Reading a nanobody's interface, one mutation at a time

The target, bis(5'-nucleosyl)-tetraphosphatase (symmetrical) from Leptospira: MSEDDWIEFFSKEVPKHITESRWQHCLRVANFAKRLSDLNHNQNQKKAYLAGILHDITKQKKTEFHLDLFGIKNLLDQVKTMPKEAYHAWSAPIYIEIEFGYQDASVFQAIRSHTMGGKNMGLLEKILYASDFLGSEYAGRQELFPFWVEKVEKDLNFGVNLKASQTINNLIESKRPISETTLETYHNSLPKNTE
The starting binder, a nanobody: QVQLQESGGGLVQAGGSLRLSCAASRSTYDAFSMNWYRQPPGMQRELVATIAGRVNINYADSVKGRFTISRDRARNTVYLQMNSLKPEDTGVYYCNADFPDYLSGARYDYWGQGTQVTVSS

Structure prediction before any mutation:
Amino acid sequence: MSEDDWIEFFSKEVPKHITESRWQHCLRVANFAKRLSDLNHNQNQKKAYLAGILHDITKQKKTEFHLDLFGIKNLLDQVKTMPKEAYHAWSAPIYIEIEFGYQDASVFQAIRSHTMGGKNMGLLEKILYASDFLGSEYAGRQELFPFWVEKVEKDLNFGVNLKASQTINNLIESKRPISETTLETYHNSLPKNTE
Amino acid sequence: QVQLQESGGGLVQAGGSLRLSCAASRSTYDAFSMNWYRQPPGMQRELVATIAGRVNINYADSVKGRFTISRDRARNTVYLQMNSLKPEDTGVYYCNADFPDYLSGARYDYWGQGTQVTVSS
């Protein structure tokens, strides 16, 4: 199947696994990811769109669903310290591969990184990470949203830093642990001018 | 860690049909793909058909429209229905299960022993 065939298939399939509200979020993320891919001269625009529509396919599954998939792939030790809110980032690639036979290393790596980021993210990982924030209902309700969109379109690392900093603030306010990975994402996306 | 056994090969006249079966020693739900290969006399092994998940099915151009791969997950069995057979389809047919290593990105696979298909003119 071509990438266009996969986009058509998953556009019909993903809505069966999540709520309409979550599907609309996936569509916003996919459209931002396609746009940012274009603006950053990434020839993987179709993969960026796929990453967007796929990233939350297992988001609304029960904890047991994720753990069963991790068991099948012998990942339980690797994910046991991960917050439950990040489980879908790791279970979605497994589910997509086993259930539908789609596999793409770059799309799957972007999906795995989209919640906590990573120390040395590639271009598609950064695109999905930033797009997930811009596509969120939270971001869309903020007074600064039009400014954020403009800034991210001009500087993708601004978008990475924005999501990381907003995630950190939310975890502090809710008195929840901050992963070392999220802290590294914030640190590595700071402006070069450290003033 | 999985054993594969092919069956259903044999001698058939051109234009005939055969159905190959590949029985797995356990569930292959965790496999990325189940595949059929063939090795014609004196030639290299070549991919014939692939089934991955529910929807990802592919065929070599030389067999499209004549061969059908299918899977019965309850019986841990993969099939190759071969219709309109030609002498060129003669060879040893192998079943293959492909397992990616999710952490390393390496892939490993398992092979059956093969079943002979001979198509006489």
């Amino acid at each position: 199947m071509s990438e266009d065939d996969w986009i058509e298939f998953f556009s019909k399939e993903v809505p069966k696994h999540i709520t309409e509200s979550r599907w609309q979020h996936c569509l916003r993320v996919a459209n931002f990811a396609k746009r940012l891919s274009d603006l950053n001269h990434n020839q993987n625009q179709k993969k960026a769109y796929l990453a967007g529509i796929l990233h939350d396919i297992t988001k609304q599954k029960k904890t047991e669903f994720h753990l069963d998939l991790f068991g099948i792939k012998n990942l339980l030790d690797q994910v046991k310290t991960m917050p439950k809110e990040a489980y879908h980032a790791w279970s979605a690639p497994i589910y997509i591969e086993i259930e539908f036979g789609y596999q793409d290393a770059s799309v799957f790596q972007a999906i795995r990184s989209h919640t906590m980021g990573g120390k040395n993210m590639g271009l598609l990982e950064k695109i999905l990470y930033a797009s997930d924030f811009l596509g969120s209902e939270y971001a869309g309700r903020q007074e600064l949203f039009p400014f954020w969109v403009e800034k991210v379109e001009k500087d993708l690392n601004f978008g990475v830093n924005l999501k990381a900093s907003q995630t950190i603030n939310n975890l502090i306010e809710s008195k929840r642990p901050i992963s070392e990975t999220t802290l590294e994402t914030y640190h590595n996306s700071l402006p070069k001018n450290t003033e | 860690q999985v054993q594969l056994q092919e069956s259903g090969g044999g001698l058939v006249q051109a234009g005939g049909s055969l159905r190959l079966s590949c029985a797995a020693s356990r569930s292959t739900y965790d496999a990325f793909s189940m595949n059929w290969y063939r090795q014609p006399p004196g030639m290299q092994r070549e991919l014939v058909a692939t089934i991955a998940g529910r929807v990802n099915i592919n065929y070599a151009d030389s067999v499209k429209g004549r061969f059908t791969i299918s899977r019965d997950r309850a019986r841990n069995t993969v099939y190759l229905q071969m219709n309109s057979l030609k002498p060129e389809d003669t060879g040893v047919y192998y079943c293959n299960a492909d397992f990616p290593d999710y952490l390393s990105g390496a892939r490993y696979d398992y092979w059956g022993q093969g079943t002979q298909v001979t198509v006489s003119s």

The target is an enzyme that splits diadenosine tetraphosphate into two ADP molecules. The structures and the verdicts in this document are all computed; nobody has measured binding here.

The modelled site is mostly helical. One part is greasy and aromatic: Trp6, Phe9, Ile72, Leu75, Trp90, Pro93, Ile94 and Ile98. Beside it lies a more polar edge with Glu97, Glu99, Gly101 and Gln103, plus Lys73 and Arg112. The nanobody meets it with all three binding loops, CDR1, CDR2 and CDR3. Residues are numbered sequentially along each chain, not by an antibody scheme. Each round changes the reference, the best-ranked design so far, which at first is the starting binder.

1. Problem: R107K swaps one positive side chain in CDR3 for another. In the reference, Arg107 hydrogen-bonds to the target's Gln103. Can lysine stand in? Solution: Predicted binding is essentially unchanged, and the reference stays as it is. Lys107 makes no lasting contact with the target, so the lost hydrogen bond probably contributes little to the predicted ranking.

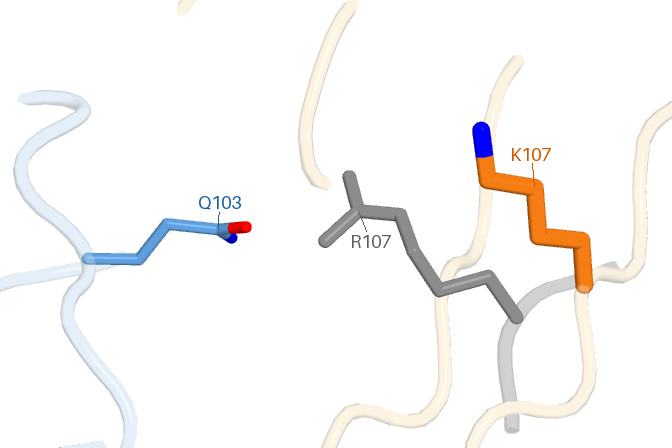
Close-up of R107K near the target's Gln103, with the old side chain in gray, the new one in orange and the target in blue. Dashes in these pictures mark polar contacts in a single prediction; the text follows the consensus of the predictions, so the two can differ.

2. Problem: G53N puts a polar side chain on a CDR2 glycine that lightly touches the target's Ile98, Glu99, Phe100 and Gly101. Is there space for it? Solution: The mutation is strongly disfavored by the calculation, and the reference is kept. The model no longer settles on a reliable placement for the binder. Glycine has no side chain, so the likeliest trouble is added bulk where the loop runs close to the target.

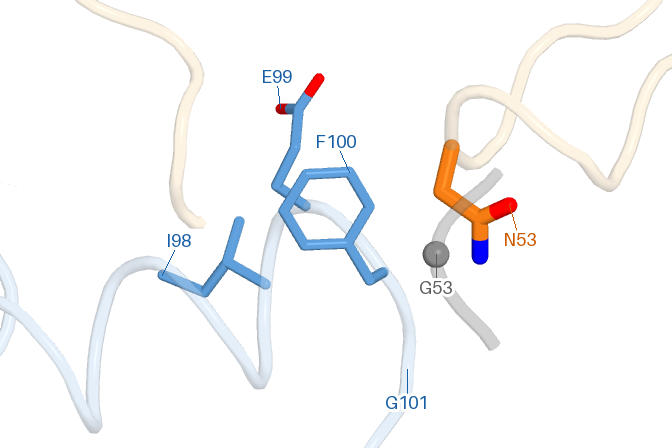
Close-up of G53N with the target's Ile98, Glu99, Phe100 and Gly101.

3. Problem: N56W + P100G changes two loops at once. In CDR2, Asn56 sits against the target's Trp6 and Gly101 and hydrogen-bonds to the backbone of Gly101. In CDR3, Pro100 only skims Lys73, Glu97 and Gln103. What happens when the first grows and the second shrinks? Solution: The pair ranks far worse, so neither mutation is carried forward. No dependable pose remains to inspect. Trp56 could not keep asparagine's amide hydrogen bonding and is much larger, which may matter, but the round cannot divide the blame.

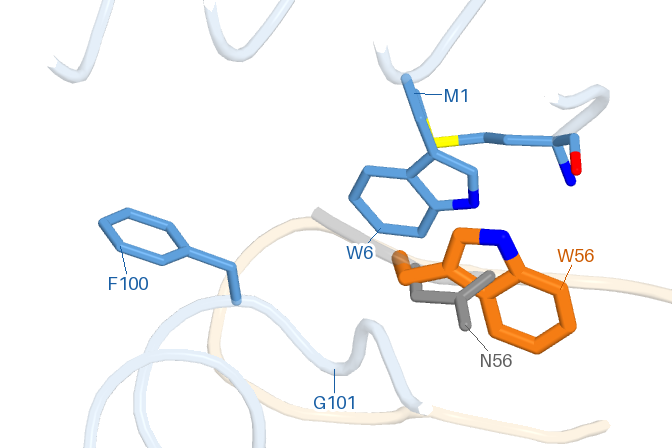
Close-up of N56W, laid onto the earlier design's pose, with the target's Trp6 and Gly101 among the residues drawn.

4. Problem: P100W returns to that CDR3 proline, this time alone, and replaces it with a large aromatic. Pro100 has only light contact with the target's Lys73, Glu97 and Gln103. Does a bigger side chain help? Solution: Predicted binding is stronger, and P100W joins the reference. Yet Trp100 still only brushes Lys73 and Gln103, and the binder's Arg107 loses its hydrogen bond to Gln103. The listed contacts do not explain the gain.

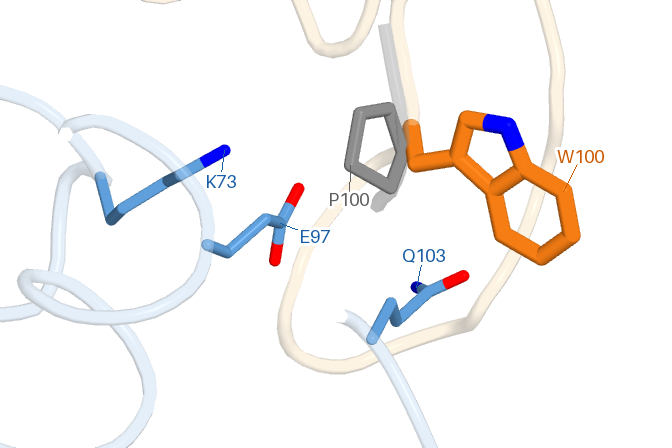
Close-up of P100W with the target's Lys73, Glu97 and Gln103.

5. Problem: Y29R exchanges an aromatic in CDR1 for a positive charge. Tyr29 lies against the target's Ile72 and Ile98. Would a charge serve better there? Solution: The ranking barely moves, and the reference keeps Tyr29. Arg29 still rests on both isoleucines and adds a salt bridge to the target's Asp68. That new bridge brings no predicted benefit, perhaps because pairing charges means stripping water from both.

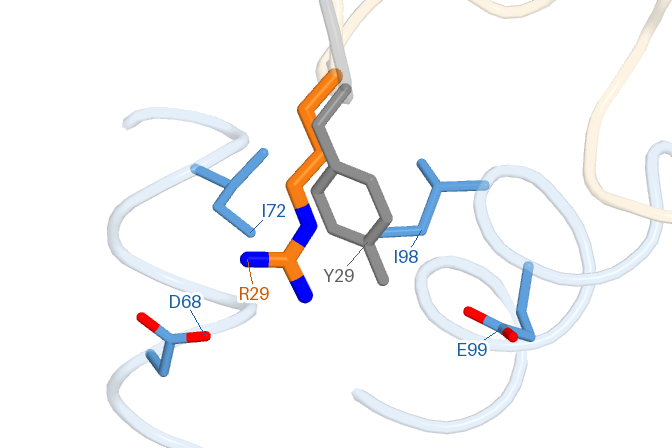
Close-up of Y29R with the target's Asp68, Ile72, Ile98 and Glu99.

6. Problem: L103Q makes a greasy CDR3 position polar. Leu103 nestles against the target's Leu75 and Gln78. Can a hydrogen-bonding side chain replace that contact? Solution: This one ranks worse, and Leu103 stays. The new glutamine hydrogen-bonds to the backbone of the target's Asn74, but the neighboring Tyr102 of the binder loses both its packing on Trp90 and its hydrogen bond to that residue's backbone. A polar group beside Leu75 is probably a poor trade for a greasy one.

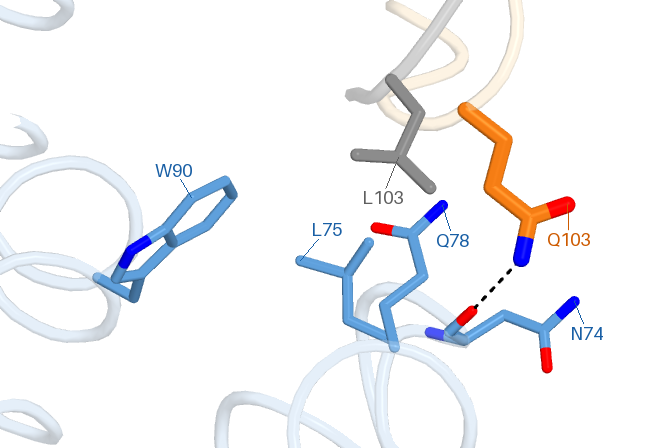
Close-up of L103Q with the target's Asn74, Leu75, Gln78 and Trp90.

7. Problem: V55I + L103V adds a carbon in CDR2 and removes one in CDR3. Val55 sits on the target's Trp6, Phe9 and Phe100, while Leu103 covers Leu75 and Gln78. Does moving the bulk around pay? Solution: The pair is favored by the calculation, and both mutations enter the reference. Ile55 now reaches Met1 along with Trp6 and Phe9, while Val103 touches its neighbors only lightly. Elsewhere the binder's Ala52 gains contact with Gly101, but Tyr102 loses a hydrogen bond to Arg112. A larger greasy side chain suits the Trp6 and Phe9 surface, though this round cannot say which mutation helps.

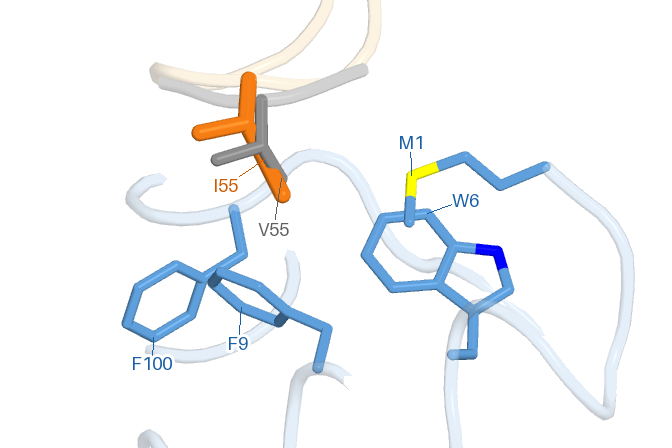
Close-up of V55I with the target's Met1, Trp6, Phe9 and Phe100.

8. Problem: V103L undoes half of that pair and leaves Ile55 in place. Val103 makes slight contact with the target's Leu75 and Gln78. Was the longer leucine preferable after all? Solution: The reversal is predicted to weaken binding, so Val103 remains. Leu103 regains its fuller packing on Leu75 and Gln78 and still ranks lower. With Ile55 present, valine is the better choice here, for reasons the contacts do not reveal.

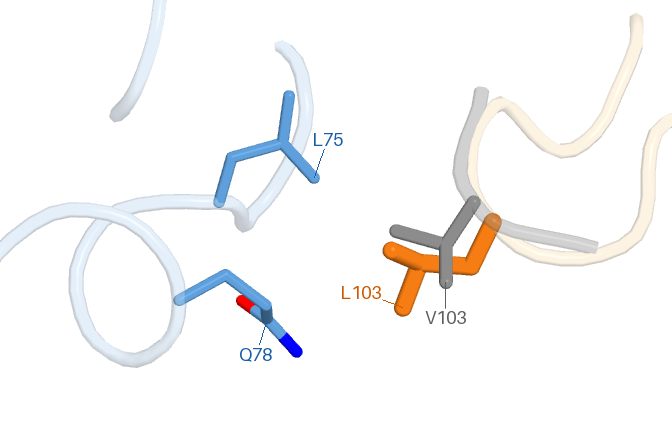
Close-up of V103L with the target's Leu75 and Gln78.

9. Problem: A52L + I55V shifts bulk within CDR2. Ala52 lies against the target's Gly101, and Ile55 covers Met1, Trp6 and Phe9. Can the loop carry its greasy bulk at position 52 instead? Solution: Predicted binding is much weaker, and the reference does not change. The pose is no longer trustworthy. A leucine is probably too large for the tight spot beside Gly101, although the simultaneous loss of Ile55 leaves its share open.

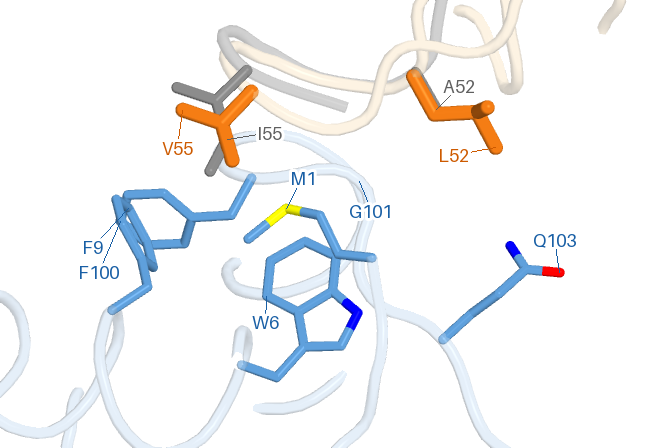
Close-up of A52L and I55V, with the target's Met1, Trp6, Phe9 and Gly101 among the residues drawn.

10. Problem: A52Q + N56Q places two glutamines in CDR2. Ala52 rests on the target's Gly101; Asn56 touches Trp6 and Gly101 and hydrogen-bonds to the backbone of Gly101. Is a longer amide as good as a short one? Solution: The double mutant falls far behind and is dropped. Gln52 takes up a hydrogen bond to the Gly101 backbone, while Gln56 keeps only Trp6. The binder's Ile55 also loses its contacts with Met1 and Trp6. The extra length probably disturbs a close fit, but the two changes cannot be separated.

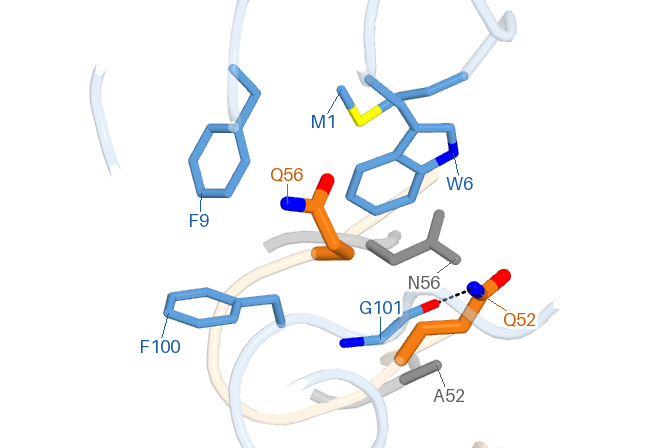
Close-up of A52Q and N56Q with the target's Met1, Trp6, Phe9, Phe100 and Gly101.

11. Problem: D30Y replaces a small acidic residue in CDR1 with a large aromatic. Asp30 forms a hydrogen bond to the target's Lys73 through its own backbone. Does the side chain matter? Solution: It appears to: the mutant ranks far worse, and Asp30 stays. Tyr30 packs on the target's Ile72, but the bond to Lys73 is gone, and the binder's Tyr102 loses its hydrogen bond to the Trp90 backbone. The new greasy contact evidently does not compensate for what the bulkier residue displaces.

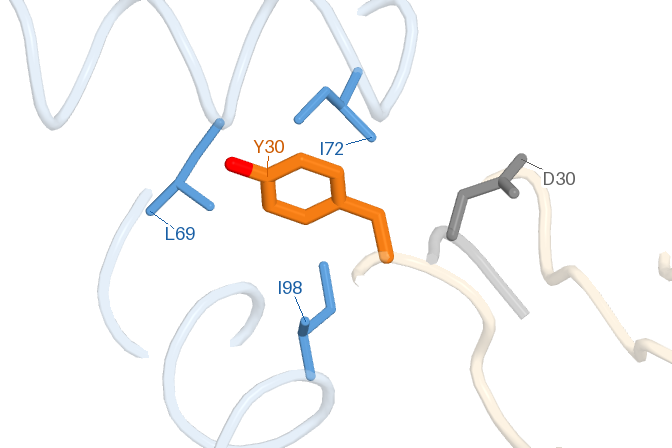
Close-up of D30Y with the target's Leu69, Ile72 and Ile98.

12. Problem: R54W + V103Y brings in two aromatics. Arg54, in CDR2, forms a salt bridge and a backbone-to-backbone hydrogen bond with the target's Glu99 and also touches Phe100. Val103, in CDR3, grazes Leu75 and Gln78. Can aromatic surface replace charge and compactness? Solution: The calculation strongly disfavors the pair, and the reference holds. No reliable pose survives. Tryptophan cannot supply the positive charge that answers Glu99, a plausible cause, though Tyr103 may share the blame.

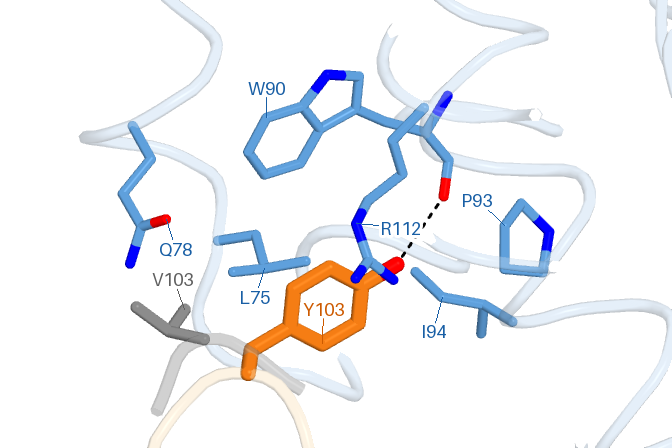
Close-up of V103Y with the target's Leu75, Gln78, Trp90, Pro93, Ile94 and Arg112.

13. Problem: Y102K swaps a CDR3 aromatic for a flexible positive charge. Tyr102 lies among the target's Leu75, Trp90, Pro93, Ile94 and Arg112 and hydrogen-bonds to the backbone of Trp90. Can lysine fill that place? Solution: Predicted binding drops sharply, and Tyr102 is retained. The model loses its confident placement. Lysine offers no aromatic face to this largely greasy pocket, and its charge would sit near the like charge of Arg112.

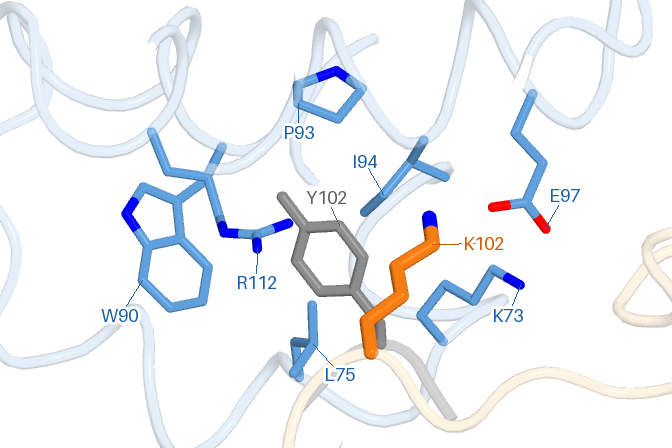
Close-up of Y102K, laid onto the earlier design's pose, with the target's Leu75, Trp90, Pro93, Ile94 and Arg112 among the residues drawn.

14. Problem: Y29V trims the CDR1 tyrosine to a small greasy residue. Tyr29 packs against the target's Ile72 and Ile98. Is its size needed? Solution: Apparently not, since the mutant ranks better and Y29V enters the reference. Val29 only grazes the two isoleucines, so contact alone does not account for the gain. A small greasy side chain is at least compatible with these greasy neighbors.

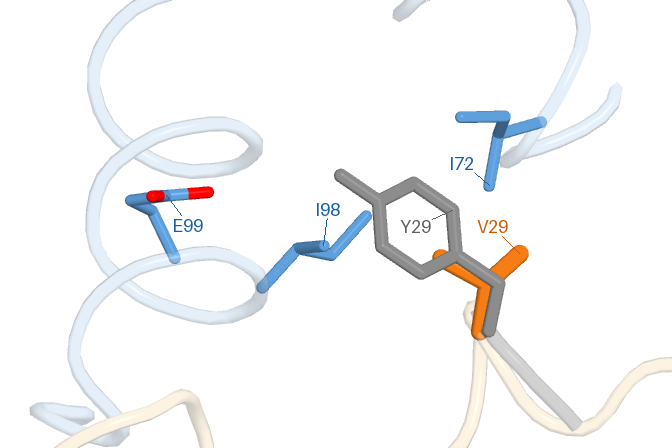
Close-up of Y29V with the target's Ile72, Ile98 and Glu99.

15. Problem: G53L + R54Y alters two adjacent CDR2 residues. Gly53 lightly touches the target from Glu97 to Gly101, and Arg54 holds Glu99 through a salt bridge and a backbone-to-backbone hydrogen bond. Can greasy and aromatic groups take over? Solution: The pair is predicted to weaken binding severely, and the reference stands. Again no dependable pose emerges. Bulk at 53 and the missing positive charge at 54 are both likely contributors, but they are not separated here.

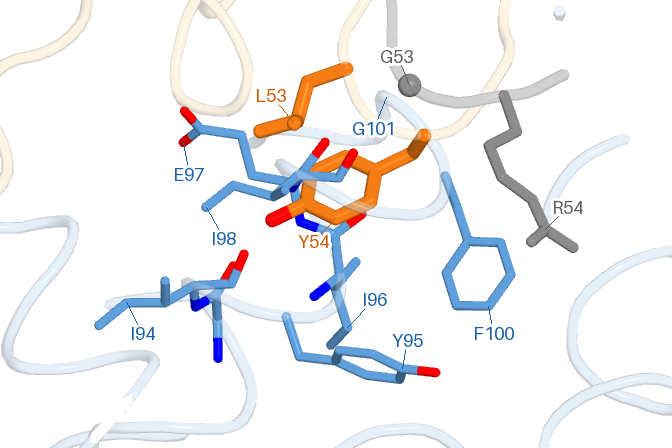
Close-up of G53L and R54Y, laid onto the earlier design's pose, with the target's Glu97, Ile98, Phe100 and Gly101 among the residues drawn.

The overall best is therefore the reference from round 14, which carries Y29V, V55I, P100W and L103V. It ranks far better than the starting binder by prediction.

Final design: QVQLQESGGGLVQAGGSLRLSCAASRSTVDAFSMNWYRQPPGMQRELVATIAGRININYADSVKGRFTISRDRARNTVYLQMNSLKPEDTGVYYCNADFWDYVSGARYDYWGQGTQVTVSS

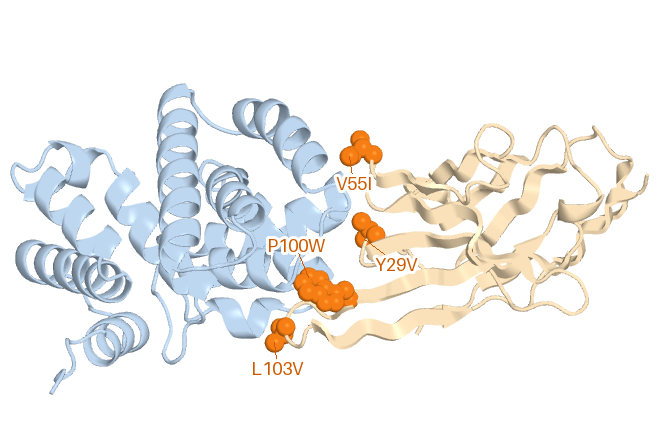
The whole final complex, with the target in pale blue, the binder in pale orange and the side chains that differ from the start as orange spheres.

What does this target want from a binder? The predictions favor a tyrosine at 102, set among Leu75, Trp90, Pro93, Ile94 and Arg112; lysine fails there. In CDR2 they favor glycine at 53, since asparagine alone is enough to upset the pose. They also favor keeping Arg54 opposite Glu99, Asn56 against Trp6 and Gly101, and a small Ala52 beside Gly101, though replacements at these three were tried only in pairs. Isoleucine at 55 suits the greasy surface of Trp6 and Phe9, but its own share was never isolated.

In CDR1, Asp30 is worth keeping near Lys73, and position 29 does best with a small valine, while arginine merely equals tyrosine. In CDR3, tryptophan at 100 helps for unclear reasons, and 103 favors valine over leucine once Ile55 is present; glutamine also ranked below leucine there. Position 107 tolerates lysine. The things to avoid are bulk where CDR2 runs close to the target, loss of the positive charge facing Glu99, and the assumption that more contacts mean a better rank: at 29 and 103, the side chain with the lighter touch is the one predicted to bind more strongly.